How does a small protein grip a surface crowded with negative charge? The site considered here, on the tRNA threonylcarbamoyladenosine biosynthesis protein TsaE from Eubacteriales, mixes many aspartates and glutamates with a few nonpolar side chains, spread over strand, helix and loop. A binder has to make up for the water it displaces from these groups. All the structures and outcomes below come from computer prediction, and no binding has been measured.

The target sequence: MEFNVCSINETTNLGIEIGKLLNSGDIICLTGDLGTGKTHITKGIALGLDIKDDITSPTFTIVNEYDEGRLKLNHFDVYRVNDPDEIYAIGFDDYIFSDSVSIIEWANYIEDILPDDFLHINIEKNLEKGDNYRKITLTPYGKRYDYIKELKI

The starting binder, a 90-residue miniprotein: RRRTLLAISAKYSGRKVVVRFYFRDDDGRRRWLRVTFPLPEDASPERRRRAEERAEEVAEEMSELAETLDYEELRALIREANRRARREFR

Folding the sequences together gives this model.
Amino acid sequence: MEFNVCSINETTNLGIEIGKLLNSGDIICLTGDLGTGKTHITKGIALGLDIKDDITSPTFTIVNEYDEGRLKLNHFDVYRVNDPDEIYAIGFDDYIFSDSVSIIEWANYIEDILPDDFLHINIEKNLEKGDNYRKITLTPYGKRYDYIKELKI
Amino acid sequence: RRRTLLAISAKYSGRKVVVRFYFRDDDGRRRWLRVTFPLPEDASPERRRRAEERAEEVAEEMSELAETLDYEELRALIREANRRARREFR
Repeated sequence: MEFNVCSINETTNLGIEIGKLLNSGDIICLTGDLGTGKTHITKGIALGLDIKDDITSPTFTIVNEYDEGRLKLNHFDVYRVNDPDEIYAIGFDDYIFSDSVSIIEWANYIEDILPDDFLHINIEKNLEKGDNYRKITLTPYGKRYDYIKELKI
Repeated sequence: RRRTLLAISAKYSGRKVVVRFYFRDDDGRRRWLRVTFPLPEDASPERRRRAEERAEEVAEEMSELAETLDYEELRALIREANRRARREFR
């Protein structure tokens, strides 16, 4: 599924609608270059989960956990990961196979350890269409994510 | 050189903000320590934001210092960070 958005607000609103559909234990793999709006869509998803905390991009942590929504959220950012021991030290499998929702920014950096089934969200710029234009592609991997096809924007 | 501070995680909840530091000690054993910023459930939005800012500051400081300090030095800094957090968020 592809969505064309032209503002930060539209990116956030798409995230909100995704967050409303999520189920316990869902895994979202989020990819896109720096400045494409990965954190904006993550903020939207957190809003759709009724999480009240302000979501920021983790700079010095690998994961930030939030437990005050309709589902718990583990927000990963693996951009700064240089050594697999960083991932192993936090018990990555314990997060991913929990009843929390996990959002993994820069998930392509750790493809070798991701499970087979996840919701993939890719964000691309296209400067010919404007500075705020984003193409957002949702790809369900596994039947549990087929619910995303019900998304209405 | 084998890294002492392996990873940092944070947890944001209604009752506290917690930063965890995952270490490998001198014997190669994995350990973790934490800094806790206590918050009553009715804490103001401003007080919650301050605890989150302090948590980010501690994570930044430990990440930078871990490039030069050993496990026992980092452990001592974490103990001091906890004492400061209890005083500030008493």

Every mutation is made in the binder. Each trial is compared with the working design, the best found up to that point, which at first is the starting binder.

Trial 1. Does Lys11Ala together with Tyr22Arg strengthen the binder's hold on the target?

Prediction: No, binding gets weaker. The binder's first strand loses a positive charge and its second gains one in place of an aromatic ring. Neither the starting binder nor the variant settles into a reliable position on the target, so there are no contacts to explain the drop. Both mutations are discarded.

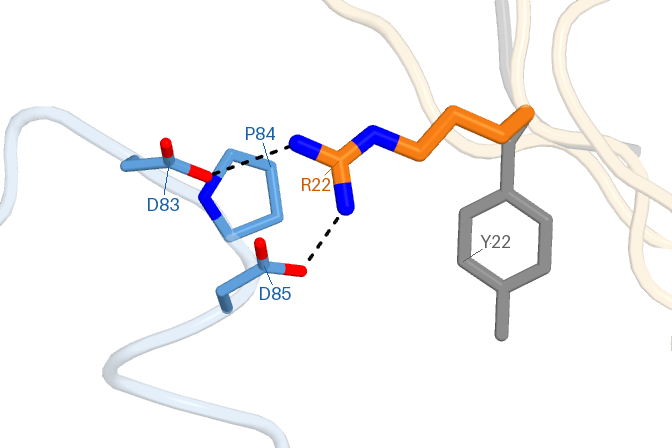
Tyr22Arg near target Asp83, Pro84 and Asp85, with the old binder overlaid on the new pose; in the close-ups, old side chains are gray, new ones orange and target residues blue. Throughout, dashed lines are the polar contacts of just the one model drawn; the discussion ignores those that don't recur across predictions.

Trial 2. For binding to the target, is the Leu6Arg variant an upgrade or a downgrade?

Prediction: A downgrade. Adding a positive charge to the first strand sounds sensible against an acidic site, but the placement stays uncertain and the arginine has no identifiable partner. Leu6 stays.

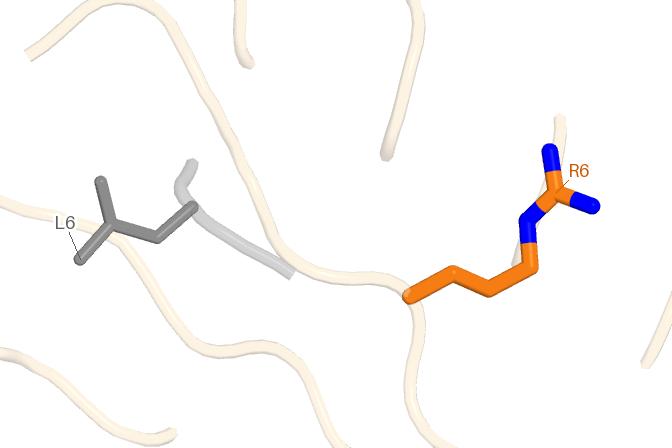
Leu6Arg, with the old binder overlaid on the new pose and no target residue near enough to draw.

Trial 3. Is Ala59Glu a good idea or a bad idea for binding?

Prediction: A bad idea; binding drops. The binder's first helix gains a negative charge, which an acidic target might repel, though without a dependable pose that is only a guess. Ala59 is retained.

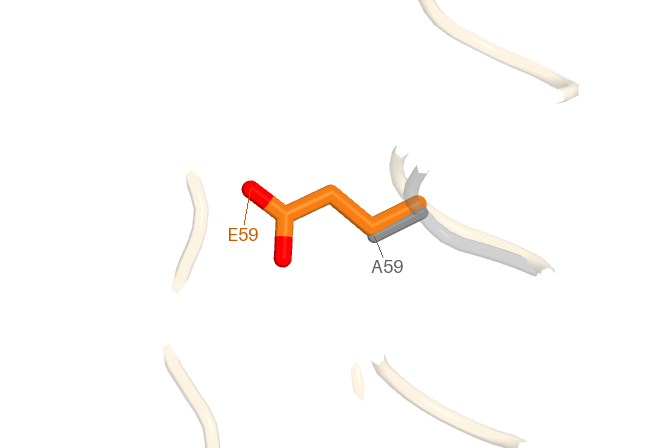
Ala59Glu, with the old binder overlaid on the new pose and no target residue within drawing range.

Trial 4. True or false: compared with the working design, the combination of Ile8Leu, Arg24Phe and Arg48Ala changes binding very little.

Prediction: False; binding deteriorates. The variant reshapes a nonpolar side chain in the first strand and removes arginines from the second strand and first helix. The docking remains unresolved, and no single mutation can be blamed. None is kept.

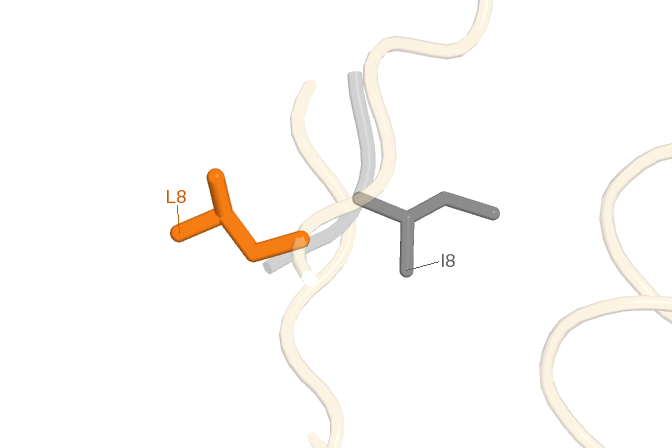
Ile8Leu, with the old binder overlaid on the new pose and no target residue close by.

Trial 5. Do Gly14His, Glu52Asp and Val58Ala together tighten the binder's grip?

Prediction: Yes, they strengthen binding. The binder now takes up a well-defined position, with its first strand hydrogen-bonded, backbone to backbone, along a target strand. In the loop that follows, binder His14 rests against target Glu68 and also makes a backbone hydrogen bond to it. In the binder's helix, Ala58 has no lasting contact with the target, while Asp52 lies near target Asp53, a pairing of like charges that should be unfavorable. The gain belongs to the three as a set, and all enter the working design.

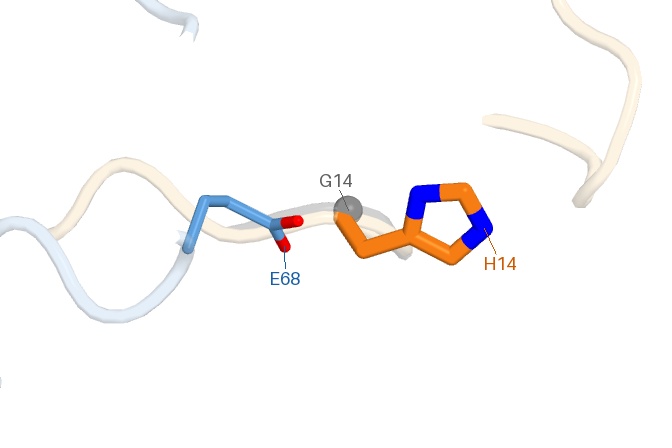
Gly14His beside target Glu68.

Trial 6. Is the Ala10Met variant an upgrade or a downgrade for binding?

Prediction: A downgrade. Binder Ala10 sits in the paired strand, its backbone hydrogen-bonded to those of target Val63 and Glu65. With methionine, the pose becomes uncertain. Methionine has the same backbone groups to offer, so those bonds alone do not explain the loss; perhaps this design cannot accommodate the longer side chain. The working design is unchanged.

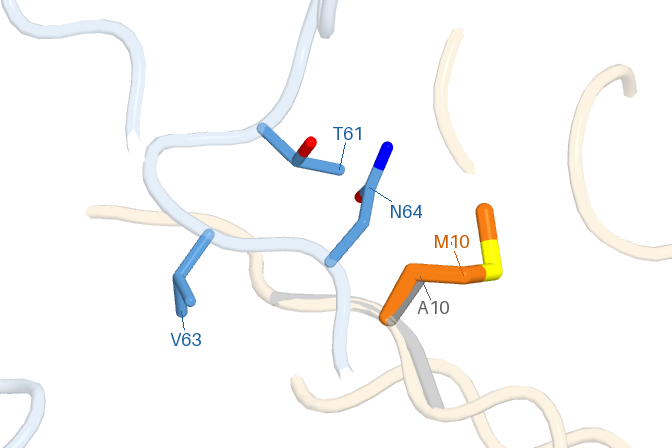
Ala10Met with target Thr61, Val63 and Asn64.

Trial 7. What about Tyr12Lys with Ser13His: a good idea or a bad one?

Prediction: A bad one; binding falls. Binder Tyr12 lies against target Asn64 and Tyr66 and pairs its backbone with target Glu65 and Asp67, while binder Ser13, in the loop, only grazes target Asp67 and Glu68. The variant has no reliable pose. Trading a broad nonpolar surface for a flexible, charged chain may loosen this end of the strand, but the histidine could also be responsible. Both are dropped.

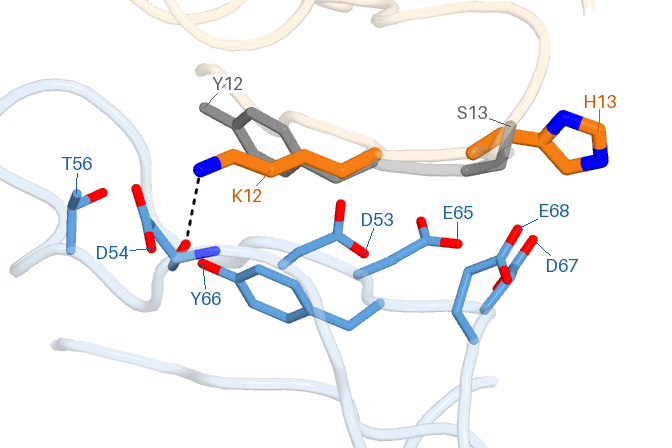
Tyr12Lys and Ser13His among target residues including Asp53, Tyr66, Asp67 and Glu68.

Trial 8. True or false: His14Ala with Asp52Gln leaves binding much as it is in the working design.

Prediction: False; binding improves. Binder Ala14 still touches target Glu68, though the hydrogen bond seen with histidine is absent. At binder position 52, a carboxylate near target Asp53 gives way to a neutral amide that hydrogen-bonds to the backbone of target Asp54. Replacing repulsion with a hydrogen bond is a plausible source of the gain, although neither mutation is tested alone. Both are carried forward.

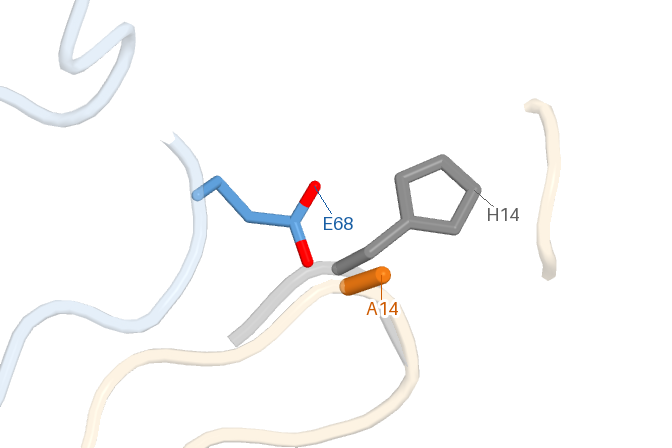
His14Ala next to target Glu68.

Trial 9. Does Ala10Glu combined with Glu60Ala strengthen binding?

Prediction: No, binding gets much weaker, and the defined pose is lost. Binder Ala10 pairs with target Val63 and Glu65, so a glutamate there brings negative charge to a strand that is already acidic. Binder Glu60, in the helix, leans on target Phe60, and alanine offers far less surface for that ring. Either change could be costly, and both are rejected.

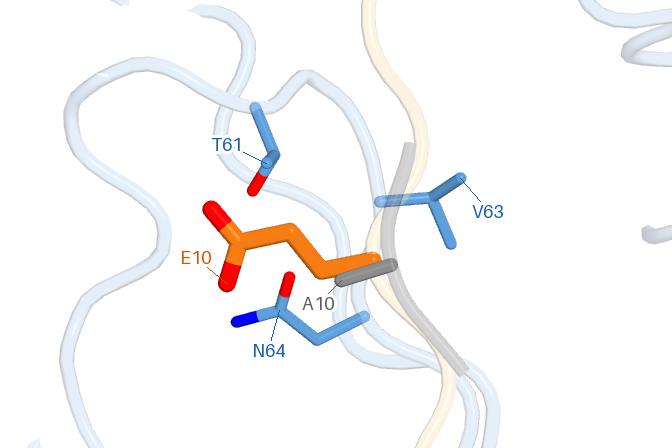
Ala10Glu, overlaid on the earlier design's pose, with target Thr61, Val63 and Asn64.

Trial 10. For binding, is the variant carrying Lys11Arg and Tyr12Ile an upgrade or a downgrade?

Prediction: An upgrade. Like the lysine before it, binder Arg11 lies on target Glu65 and forms a salt bridge with target Asp67. It now packs against that aspartate too, though it also approaches the positive charge of target Lys72. Binder Ile12 preserves the backbone bonds to target Glu65 and Asp67 and the contact with Tyr66, while exchanging target Asn64 for Asp53 as a neighbor.

An aromatic ring is evidently not required at position 12. Isoleucine is nonpolar and favors strands, which may be why it suits a place where the lysine variant fares poorly. The two mutations share the credit and join the working design.

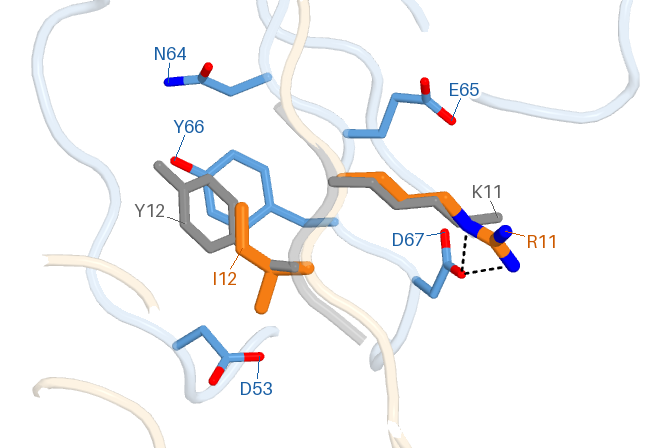
Tyr12Ile and Lys11Arg with target Asp53, Asn64, Glu65, Tyr66 and Asp67.

Trial 11. Is Arg30Ser good or bad for binding?

Prediction: Neither, really; binding holds steady. From the third strand, binder Arg30 forms a salt bridge with target Asp85 and rests on target Tyr88. Serine makes no consistent contact, and the bridge between binder Arg3 and target Glu86 also disappears. These ion pairs may be worth little because water solvates the separated charges about as well. With nothing gained, Arg30 stays.

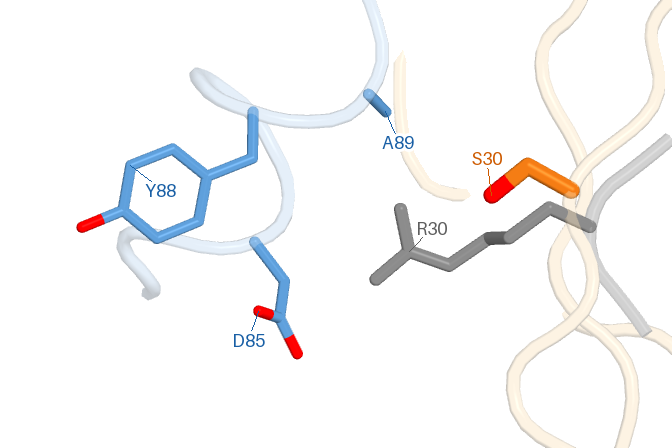
Arg30Ser facing target Asp85, Tyr88 and Ala89.

Trial 12. True or false: relative to the working design, Leu6His makes little difference to binding.

Prediction: False; binding deteriorates sharply. Binder Leu6 makes a nonpolar contact with Ala89 on a target helix, and with histidine the binder no longer docks in a trustworthy way. The rigid, polar ring probably fits that spot poorly and gains nothing in return. Leu6 is kept.

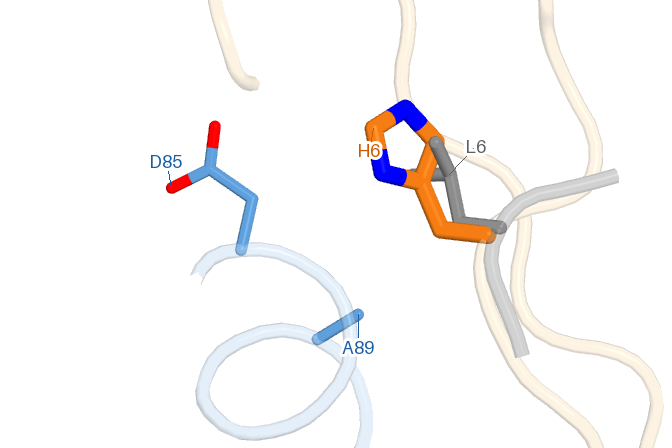
Leu6His near target Asp85 and Ala89.

Trial 13. Does Ser9Thr give the binder a firmer hold?

Prediction: Yes, it strengthens binding. Binder Ser9, in the paired strand, only brushes target Thr61, Val63 and Tyr95. Threonine packs against target Val63 and Ile90. Its extra methyl group likely fills space between these nonpolar side chains, and its branched shape suits a strand. This single mutation earns the credit and is adopted.

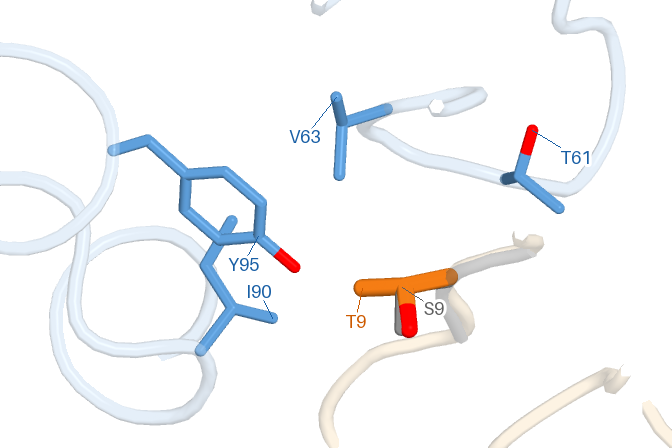
Ser9Thr with target Thr61, Val63, Ile90 and Tyr95.

Trial 14. In the present working design, is Ala10Met an upgrade or a downgrade?

Prediction: An upgrade. Binder Met10 keeps alanine's backbone bonds to target Val63 and Glu65 and adds side-chain packing on target Asn64, although binder Ala7 loses its contact with target Glu86. The same mutation is unfavorable in trial 6, but binder positions 9, 11, 12, 14 and 52 have since changed. Perhaps the strand is now better seated, or replacing Tyr12, which also lay on target Asn64, has made room. Met10 is carried forward.

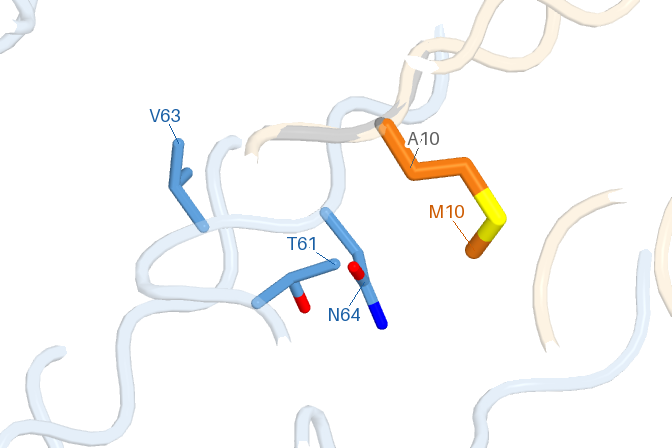
Ala10Met alongside target Thr61, Val63 and Asn64.

Trial 15. With the working design as it now stands, is Leu6Arg a good idea or a bad idea?

Prediction: Neither; binding stays roughly where it is. Binder position 6 trades leucine's contact with target Ala89 for a salt bridge to target Asp85. Meanwhile binder Arg3 loses its bridge to target Glu86, and binder Ala7 its contact with target Ile62. Gains and losses appear to cancel. Arginine's reach may provide the compensation that histidine lacks, while in trial 2 there is no settled pose to support such a bridge. Leu6 remains.

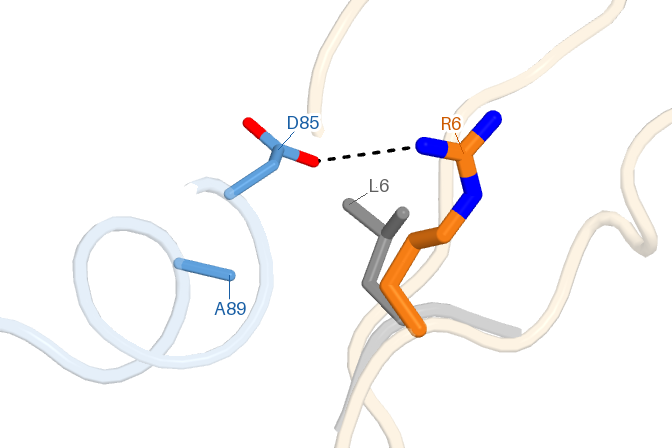
Leu6Arg beside target Asp85 and Ala89.

The best design overall is the one from trial 14: RRRTLLAITMRISARKVVVRFYFRDDDGRRRWLRVTFPLPEDASPERRRRAQERAEEAAEEMSELAETLDYEELRALIREANRRARREFR

It differs from the start by Ser9Thr, Ala10Met, Lys11Arg, Tyr12Ile, Gly14Ala, Glu52Gln and Val58Ala. It is predicted to bind far better, with a confidently modelled interface.

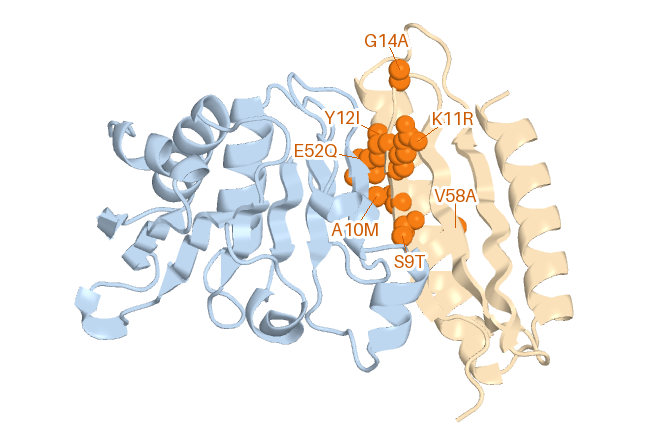
The whole final complex, with the target in pale blue, the binder in pale orange and the side chains that differ from the start as orange spheres.

What does this target want from a binder? The predictions favor a strand whose backbone, at binder positions 8, 10 and 12, pairs with target Ile62, Val63, Glu65 and Asp67. Along it they favor leucine at 6 against target Ala89, threonine at 9 against Val63 and Ile90, arginine at 11 by Asp67, and a nonpolar side chain at 12 on Tyr66. Methionine at 10, lying on target Asn64, is favored only in the later design. From the helix, the favored design offers neutral Gln52 to the backbone of target Asp54 and lays Glu60 and Ser63 against target Phe60.

Binder arginines 3, 24, 30, 48 and 49 meet target acids around this core, but losing the bridges from Arg3 and Arg30, or gaining one at position 6, leaves predicted binding about the same. The predictions argue against histidine at 6 and, less certainly because the changes come in groups, against acids at 10 or 52, lysine at 12 and alanine at 60. Acidic as the site is, they favor close packing along the paired strand over simply adding positive charge.